User: The target is an RRM domain-containing protein from Hamiltosporidium.

Target sequence: MENIEKQKNTLYISNINQNMNIKEIKRRLLIMFSRFTKIKDISISNRLKMRGQAFISIEESIHVEKCMEMTHGRYFMGKRLIVQYALHETGRKKSDSTNKLKKQIQNDINPTKTLVIRNFDKSIGLNDIIKIFSESKGYLTVRYVSVKQIAFIDFDTPKNALMAYKNLFISIFETFGHQIELKFL

Starting binder: MSYKEQADELSKQVDRLEAILTALFQAPDKDSPIVKKMIKFVQEQLKILDQQYMVTKKKYKKEQAQ

Structure prediction before any mutation:
Amino acid sequence: MENIEKQKNTLYISNINQNMNIKEIKRRLLIMFSRFTKIKDISISNRLKMRGQAFISIEESIHVEKCMEMTHGRYFMGKRLIVQYALHETGRKKSDSTNKLKKQIQNDINPTKTLVIRNFDKSIGLNDIIKIFSESKGYLTVRYVSVKQIAFIDFDTPKNALMAYKNLFISIFETFGHQIELKFL
Amino acid sequence: MSYKEQADELSKQVDRLEAILTALFQAPDKDSPIVKKMIKFVQEQLKILDQQYMVTKKKYKKEQAQ
Repeated sequence: MENIEKQKNTLYISNINQNMNIKEIKRRLLIMFSRFTKIKDISISNRLKMRGQAFISIEESIHVEKCMEMTHGRYFMGKRLIVQYALHETGRKKSDSTNKLKKQIQNDINPTKTLVIRNFDKSIGLNDIIKIFSESKGYLTVRYVSVKQIAFIDFDTPKNALMAYKNLFISIFETFGHQIELKFL
Repeated sequence: MSYKEQADELSKQVDRLEAILTALFQAPDKDSPIVKKMIKFVQEQLKILDQQYMVTKKKYKKEQAQ
């Protein structure tokens, strides 16, 4: 009698933010899971009962358990992912938390005239921030809220703010800390 | 900060960096030297954060078992 080890290579993903575009969810899932294994396929249905759910086929079954350990319970698009082995039988779900069909705008970099840096070390002062940004084209001023470790860097146009964002991206993280939040207002 | 809170903060930073990485891959200038540098930087940070998250998560689970 031969024991055949049955390896499931399909993951069932749930608790995905339903306010997000399906194409964007698929891109984000691919990016996240590809860091841990090769992905064969990602399947997402637009059916109301299947909202917030996805199936991910992994090429090599030996990577499935590690992939689950690395992904289950993590934040993904603002919500904690639930990652499980897929059920062979269609994976019927009793969860029926259907939500609005309102489409979310894709999470593109949406430049404004103001960059926001949050969560930098308390040792970072106003002069440290000015030193980094003051030579950027279109720089106007820094609004520094030291008590909350928040800085707003104002530019004359969104185009110039975007250029500063790109040119200084790495140096901002290197200077202010890799734990910071960097975004447009 | 507790191990639970540390893991949560690491996970939220991963989520933010994944959003940035996705936007960079979709950028019209994604093949430019500057955007390529940004992509490589974010990918390296995500690798570090993934490792830190798993270590912190294991510590949290160990604390829960005591």

Nothing here is measured: all structures and effects on binding come from a model.

What does L24F/F41L do to binding? The binder's L24, in helix 1, grazes the target's I109, while F41, in helix 2, rests against the target's F169, I170 and F173.

Expert: It sharply weakens predicted binding. The model cannot place this variant reliably, so its contacts are unknown, and this pair alone cannot show which change is responsible.

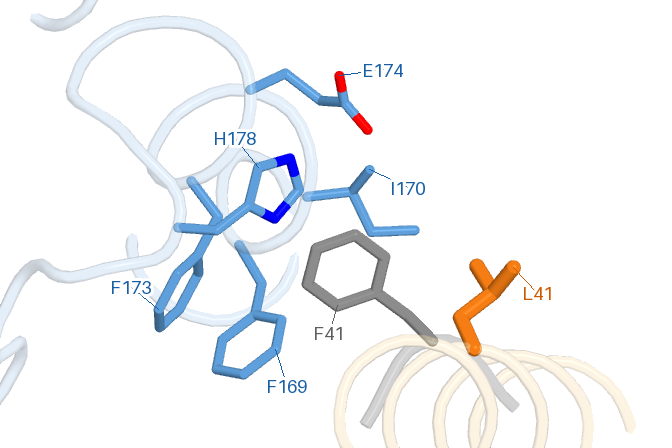
F41L is overlaid on the earlier pose near F169, I170 and F173, with the old side chain gray, the new one orange and target residues blue. These views use one predicted model apiece and draw its polar contacts as dashes; the text follows the consensus of the predictions, so the two can differ.

User: Does F41L alone, at that same hydrophobic patch, reduce affinity?

Expert: Yes, predicted affinity falls steeply, again with no dependable placement. Leucine is hydrophobic too, but probably cannot replace the broad ring lying against the target's two phenylalanines.

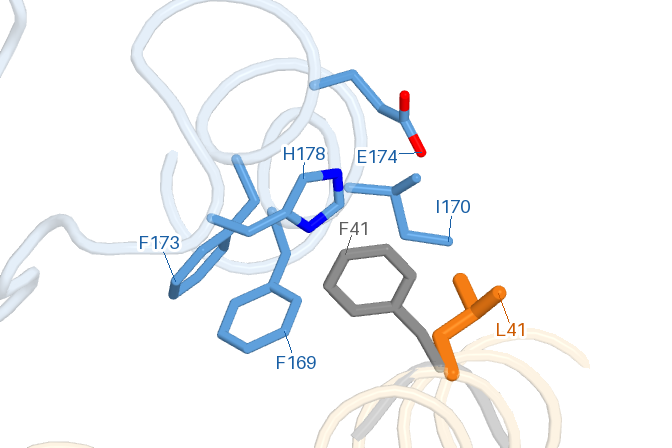
F41L is overlaid on the earlier pose beside the target's F169, I170 and F173.

User: True or false: R16K would outperform the starting binder. R16, in helix 1, lies against the target's E181.

Expert: False, it is predicted to do far worse. Lysine keeps the charge but only brushes E181, and new contacts from the binder's S11 and F25 do not compensate. Arginine's flat, broad tip may matter more than its charge.

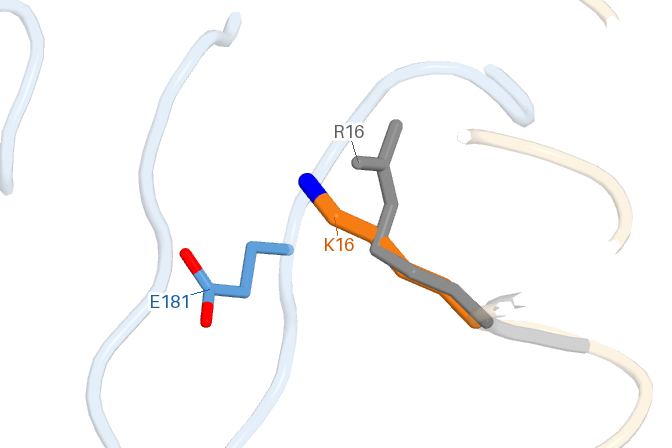
R16K is shown near the target's E181, with the old binder overlaid on the new pose.

User: What does L17F do? L17, in helix 1, touches the target's F173.

Expert: It strengthens predicted binding. F17 keeps F173 and also reaches the target's H178, so a larger ring seems to suit these aromatic neighbors. This variant becomes the working design.

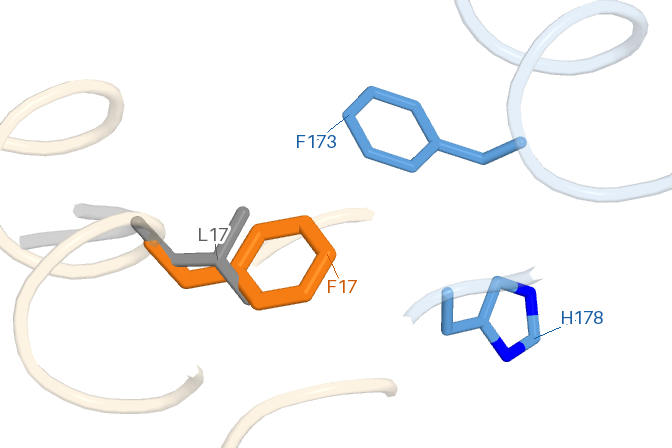
L17F is shown with the target's F173 and H178.

User: Does F25M reduce affinity? F25, in helix 1, leans on the target's I31.

Expert: No, predicted affinity is about the same. The binder repositions, M25 meets the target's M70 instead, and the binder's D8 loses its salt bridge to R80. One hydrophobic contact may substitute for another. The working design keeps F25.

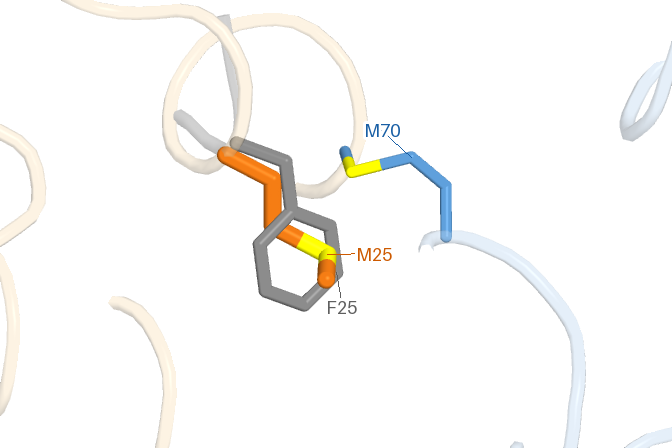
F25M is shown near the target's M70, with the old binder overlaid on the new pose.

User: True or false: A23I would beat the working design. A23, in helix 1, contacts the target's I109.

Expert: False, the two roughly tie in the predictions. Isoleucine touches the same I109, so the extra bulk apparently fits without adding much. A23 stays.

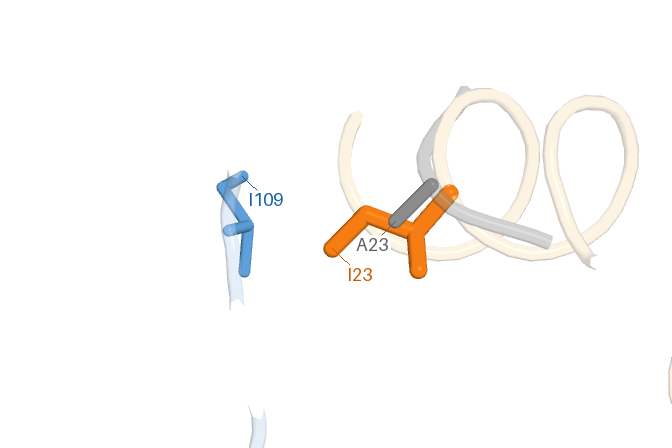
A23I is shown beside the target's I109.

User: What does D29Q/M38Y do? D29, in the binder's loop, forms a salt bridge with the target's K166. M38, in helix 2, nestles against the target's Y165, K166 and F169.

Expert: It greatly weakens predicted binding. Neither new residue holds a lasting contact, and the binder moves, pulling its I34 off the target's K166 and N167. The lost charge, a rigid ring replacing flexible methionine, or both could be responsible.

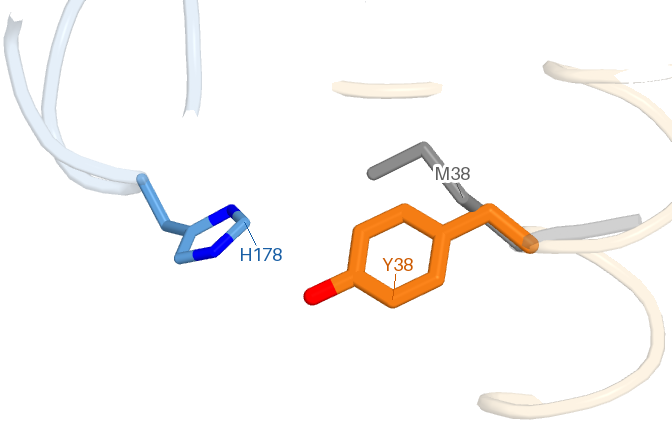
M38Y is shown near the target's H178, with the old binder overlaid on the new pose.

User: Does R16H reduce affinity? In the working design, R16 touches the target's E181 and hydrogen-bonds to the backbone of its Q179.

Expert: No, modelled affinity holds about level. Histidine keeps E181 and adds contact with the target's L182, including a backbone hydrogen bond, though the binder slides and loses its salt bridge to R80. Alongside R16K, this suggests that a flat, hydrogen-bonding group counts more than charge. R16 is retained.

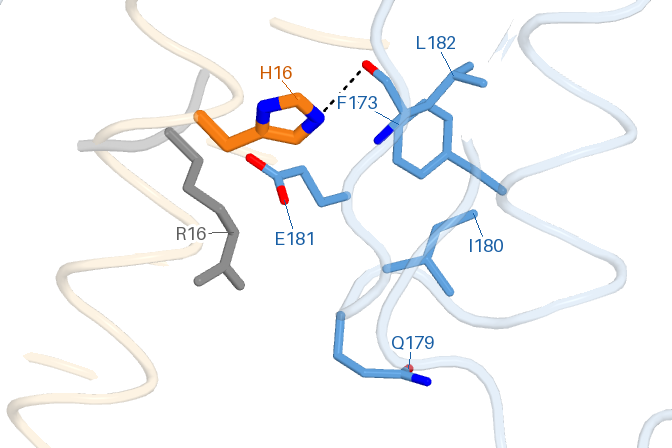
R16H is shown with the target's Q179, E181 and L182.

User: True or false: E9F/L46G would outperform the working design. E9, in helix 1, skims the target's Q179, and L46, in helix 2, rests on the target's R35.

Expert: False, it is expected to underperform. F9 settles against Q179, but G46 loses R35, and the binder shifts, trading its salt bridge to R80 for others with the target's R27 and E181. Glycine may also loosen the helix, though the two changes cannot be separated.

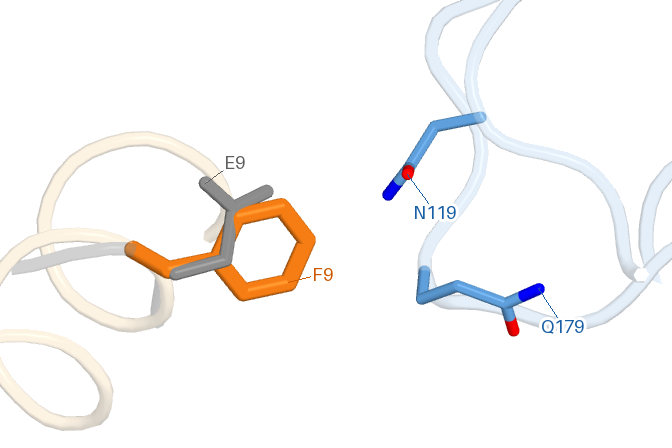
E9F is shown near the target's N119 and Q179, with the old binder overlaid on the new pose.

User: What does K12R/I34F do? K12, in helix 1, lies along the target's Y75, and I34, in helix 2, touches the target's K166 and N167.

Expert: It weakens predicted binding severely. Both positions keep their partners, and R12 even adds a hydrogen bond to Y75, so the contacts do not explain the drop.

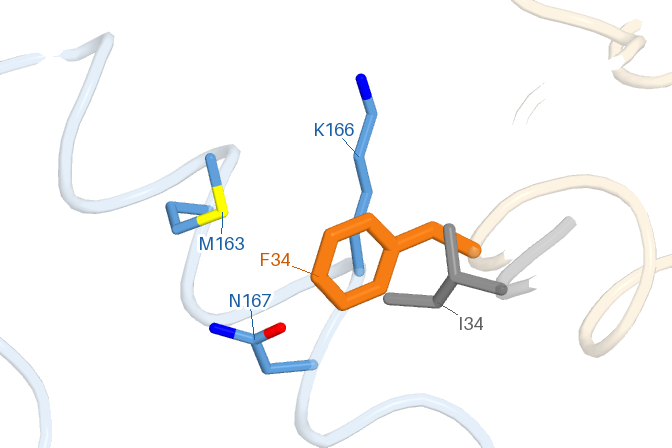
I34F is shown with the target's M163, K166 and N167.

User: Does E18A/D29K reduce affinity? E18, in helix 1, touches the target's M32 and forms a salt bridge with its R35, while loop residue D29 pairs with the target's K166.

Expert: Yes, by a wide margin in the predictions. A18 only grazes the target's R28, K29 finds no stable partner, and the binder moves, taking F17 away from the target's F173. Removing two acids that face basic residues is a plausible cause, but neither change is isolated.

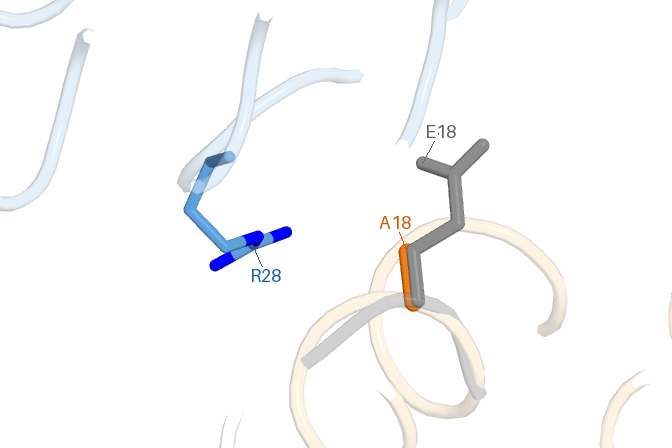
E18A is shown near the target's R28, with the old binder overlaid on the new pose.

User: True or false: V42H would improve on the working design. V42, in helix 2, sits against the target's F169.

Expert: False, it is predicted to fall far short, and no trustworthy binding arrangement emerges. A larger, polar ring probably fits poorly in this hydrophobic spot.

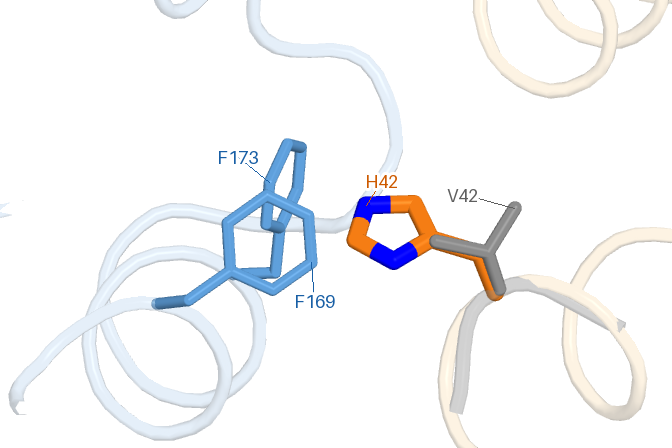
V42H is overlaid on the earlier pose near the target's F169 and F173.

User: What does S11D/F17L do? In helix 1, S11 touches the target's Y75 and hydrogen-bonds to its backbone, while F17 contacts the target's F173 and H178.

Expert: It weakens predicted binding. D11 keeps the hydrogen bond and gains salt bridges to the target's R74 and R80, but L17 loses H178, and the binder's D15 loses a backbone hydrogen bond to G78. Undoing L17F likely contributes, leaving the effect of S11D uncertain.

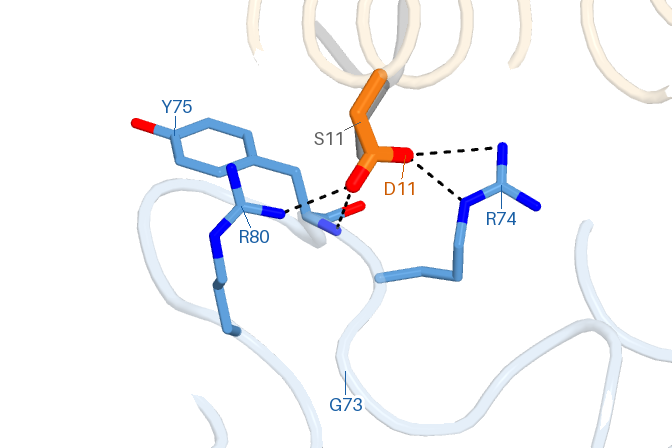
S11D is shown with the target's R74, Y75 and R80.

User: Does V14L/K61R reduce affinity? V14, in helix 1, only just reaches the target's R35 and R74. K61, in helix 2, has no consistent target contact.

Expert: No, it raises predicted affinity. L14 presses against R74, whose salt bridge switches from the binder's D50 to its E18. R61 stays clear of the target, so leucine's longer reach is the likelier cause, although neither change appears alone. Both enter the working design.

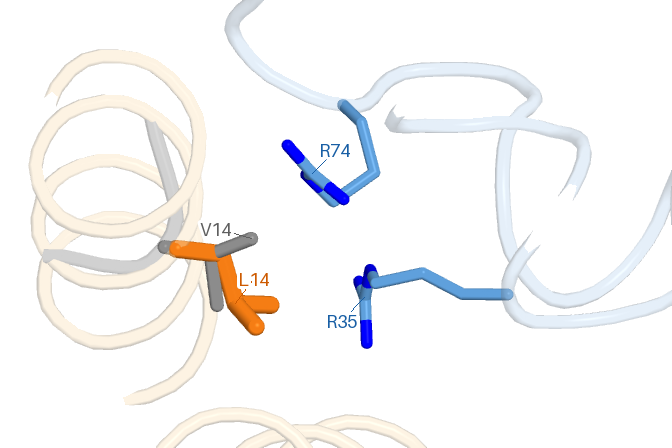
V14L is shown with the target's R35 and R74.

User: True or false: L21I would outperform the working design. L21, in helix 1, rests against the target's I31.

Expert: False, it is predicted to bind less well. I21 makes only glancing contact with I31, perhaps because isoleucine branches closer to the backbone and fills the space differently. L21 stays.

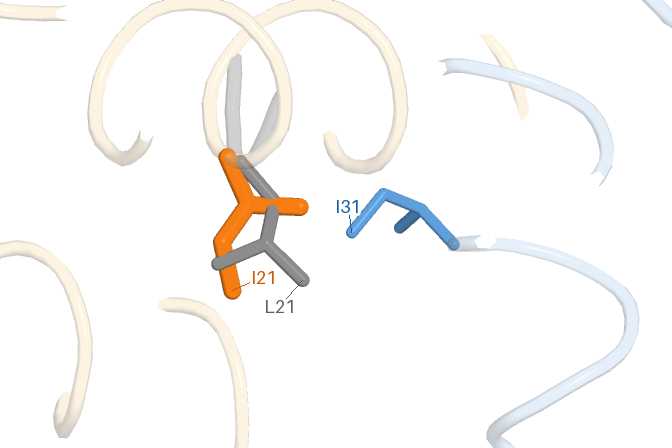
L21I is shown beside the target's I31.

User: Which design comes out best overall?

Expert: The one carrying V14L/L17F/K61R. It is predicted to bind far better than the starting binder, with a confidently modelled interface.

Final binder: MSYKEQADELSKQLDRFEAILTALFQAPDKDSPIVKKMIKFVQEQLKILDQQYMVTKKKYRKEQAQ

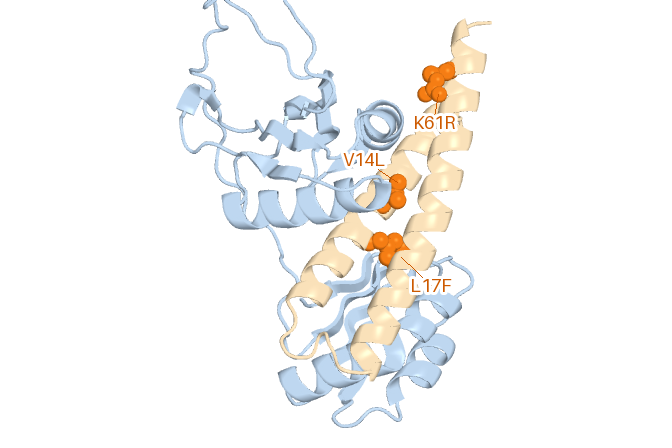
The final complex shows the target in pale blue and the binder in pale orange, with changed side chains as orange spheres.

User: What does this target want from a binder?

Expert: The predictions favor hydrophobic cover over the target's F169, I170 and F173, with phenylalanine at binder positions 17 and 41, compact valine at 42 and, less certainly, methionine at 38. Leucine suits position 21 against the target's I31 and probably position 14 against its R74. Position 16 seems to need arginine or histidine beside the target's E181, while 23 and 25 tolerate the hydrophobic alternatives tried.

The binder's acids D8, D15, E18, D29 and D50 pair with the target's R80, R28, R35, R74 and K166, though no variant isolates their individual worth.

The predictions argue against shrinking the rings at 17 or 41, putting histidine at 42, or removing the acids at 18 and 29 together. Even mild-looking changes such as R16K and L21I lower predicted binding, so shape appears to matter as much as chemical class.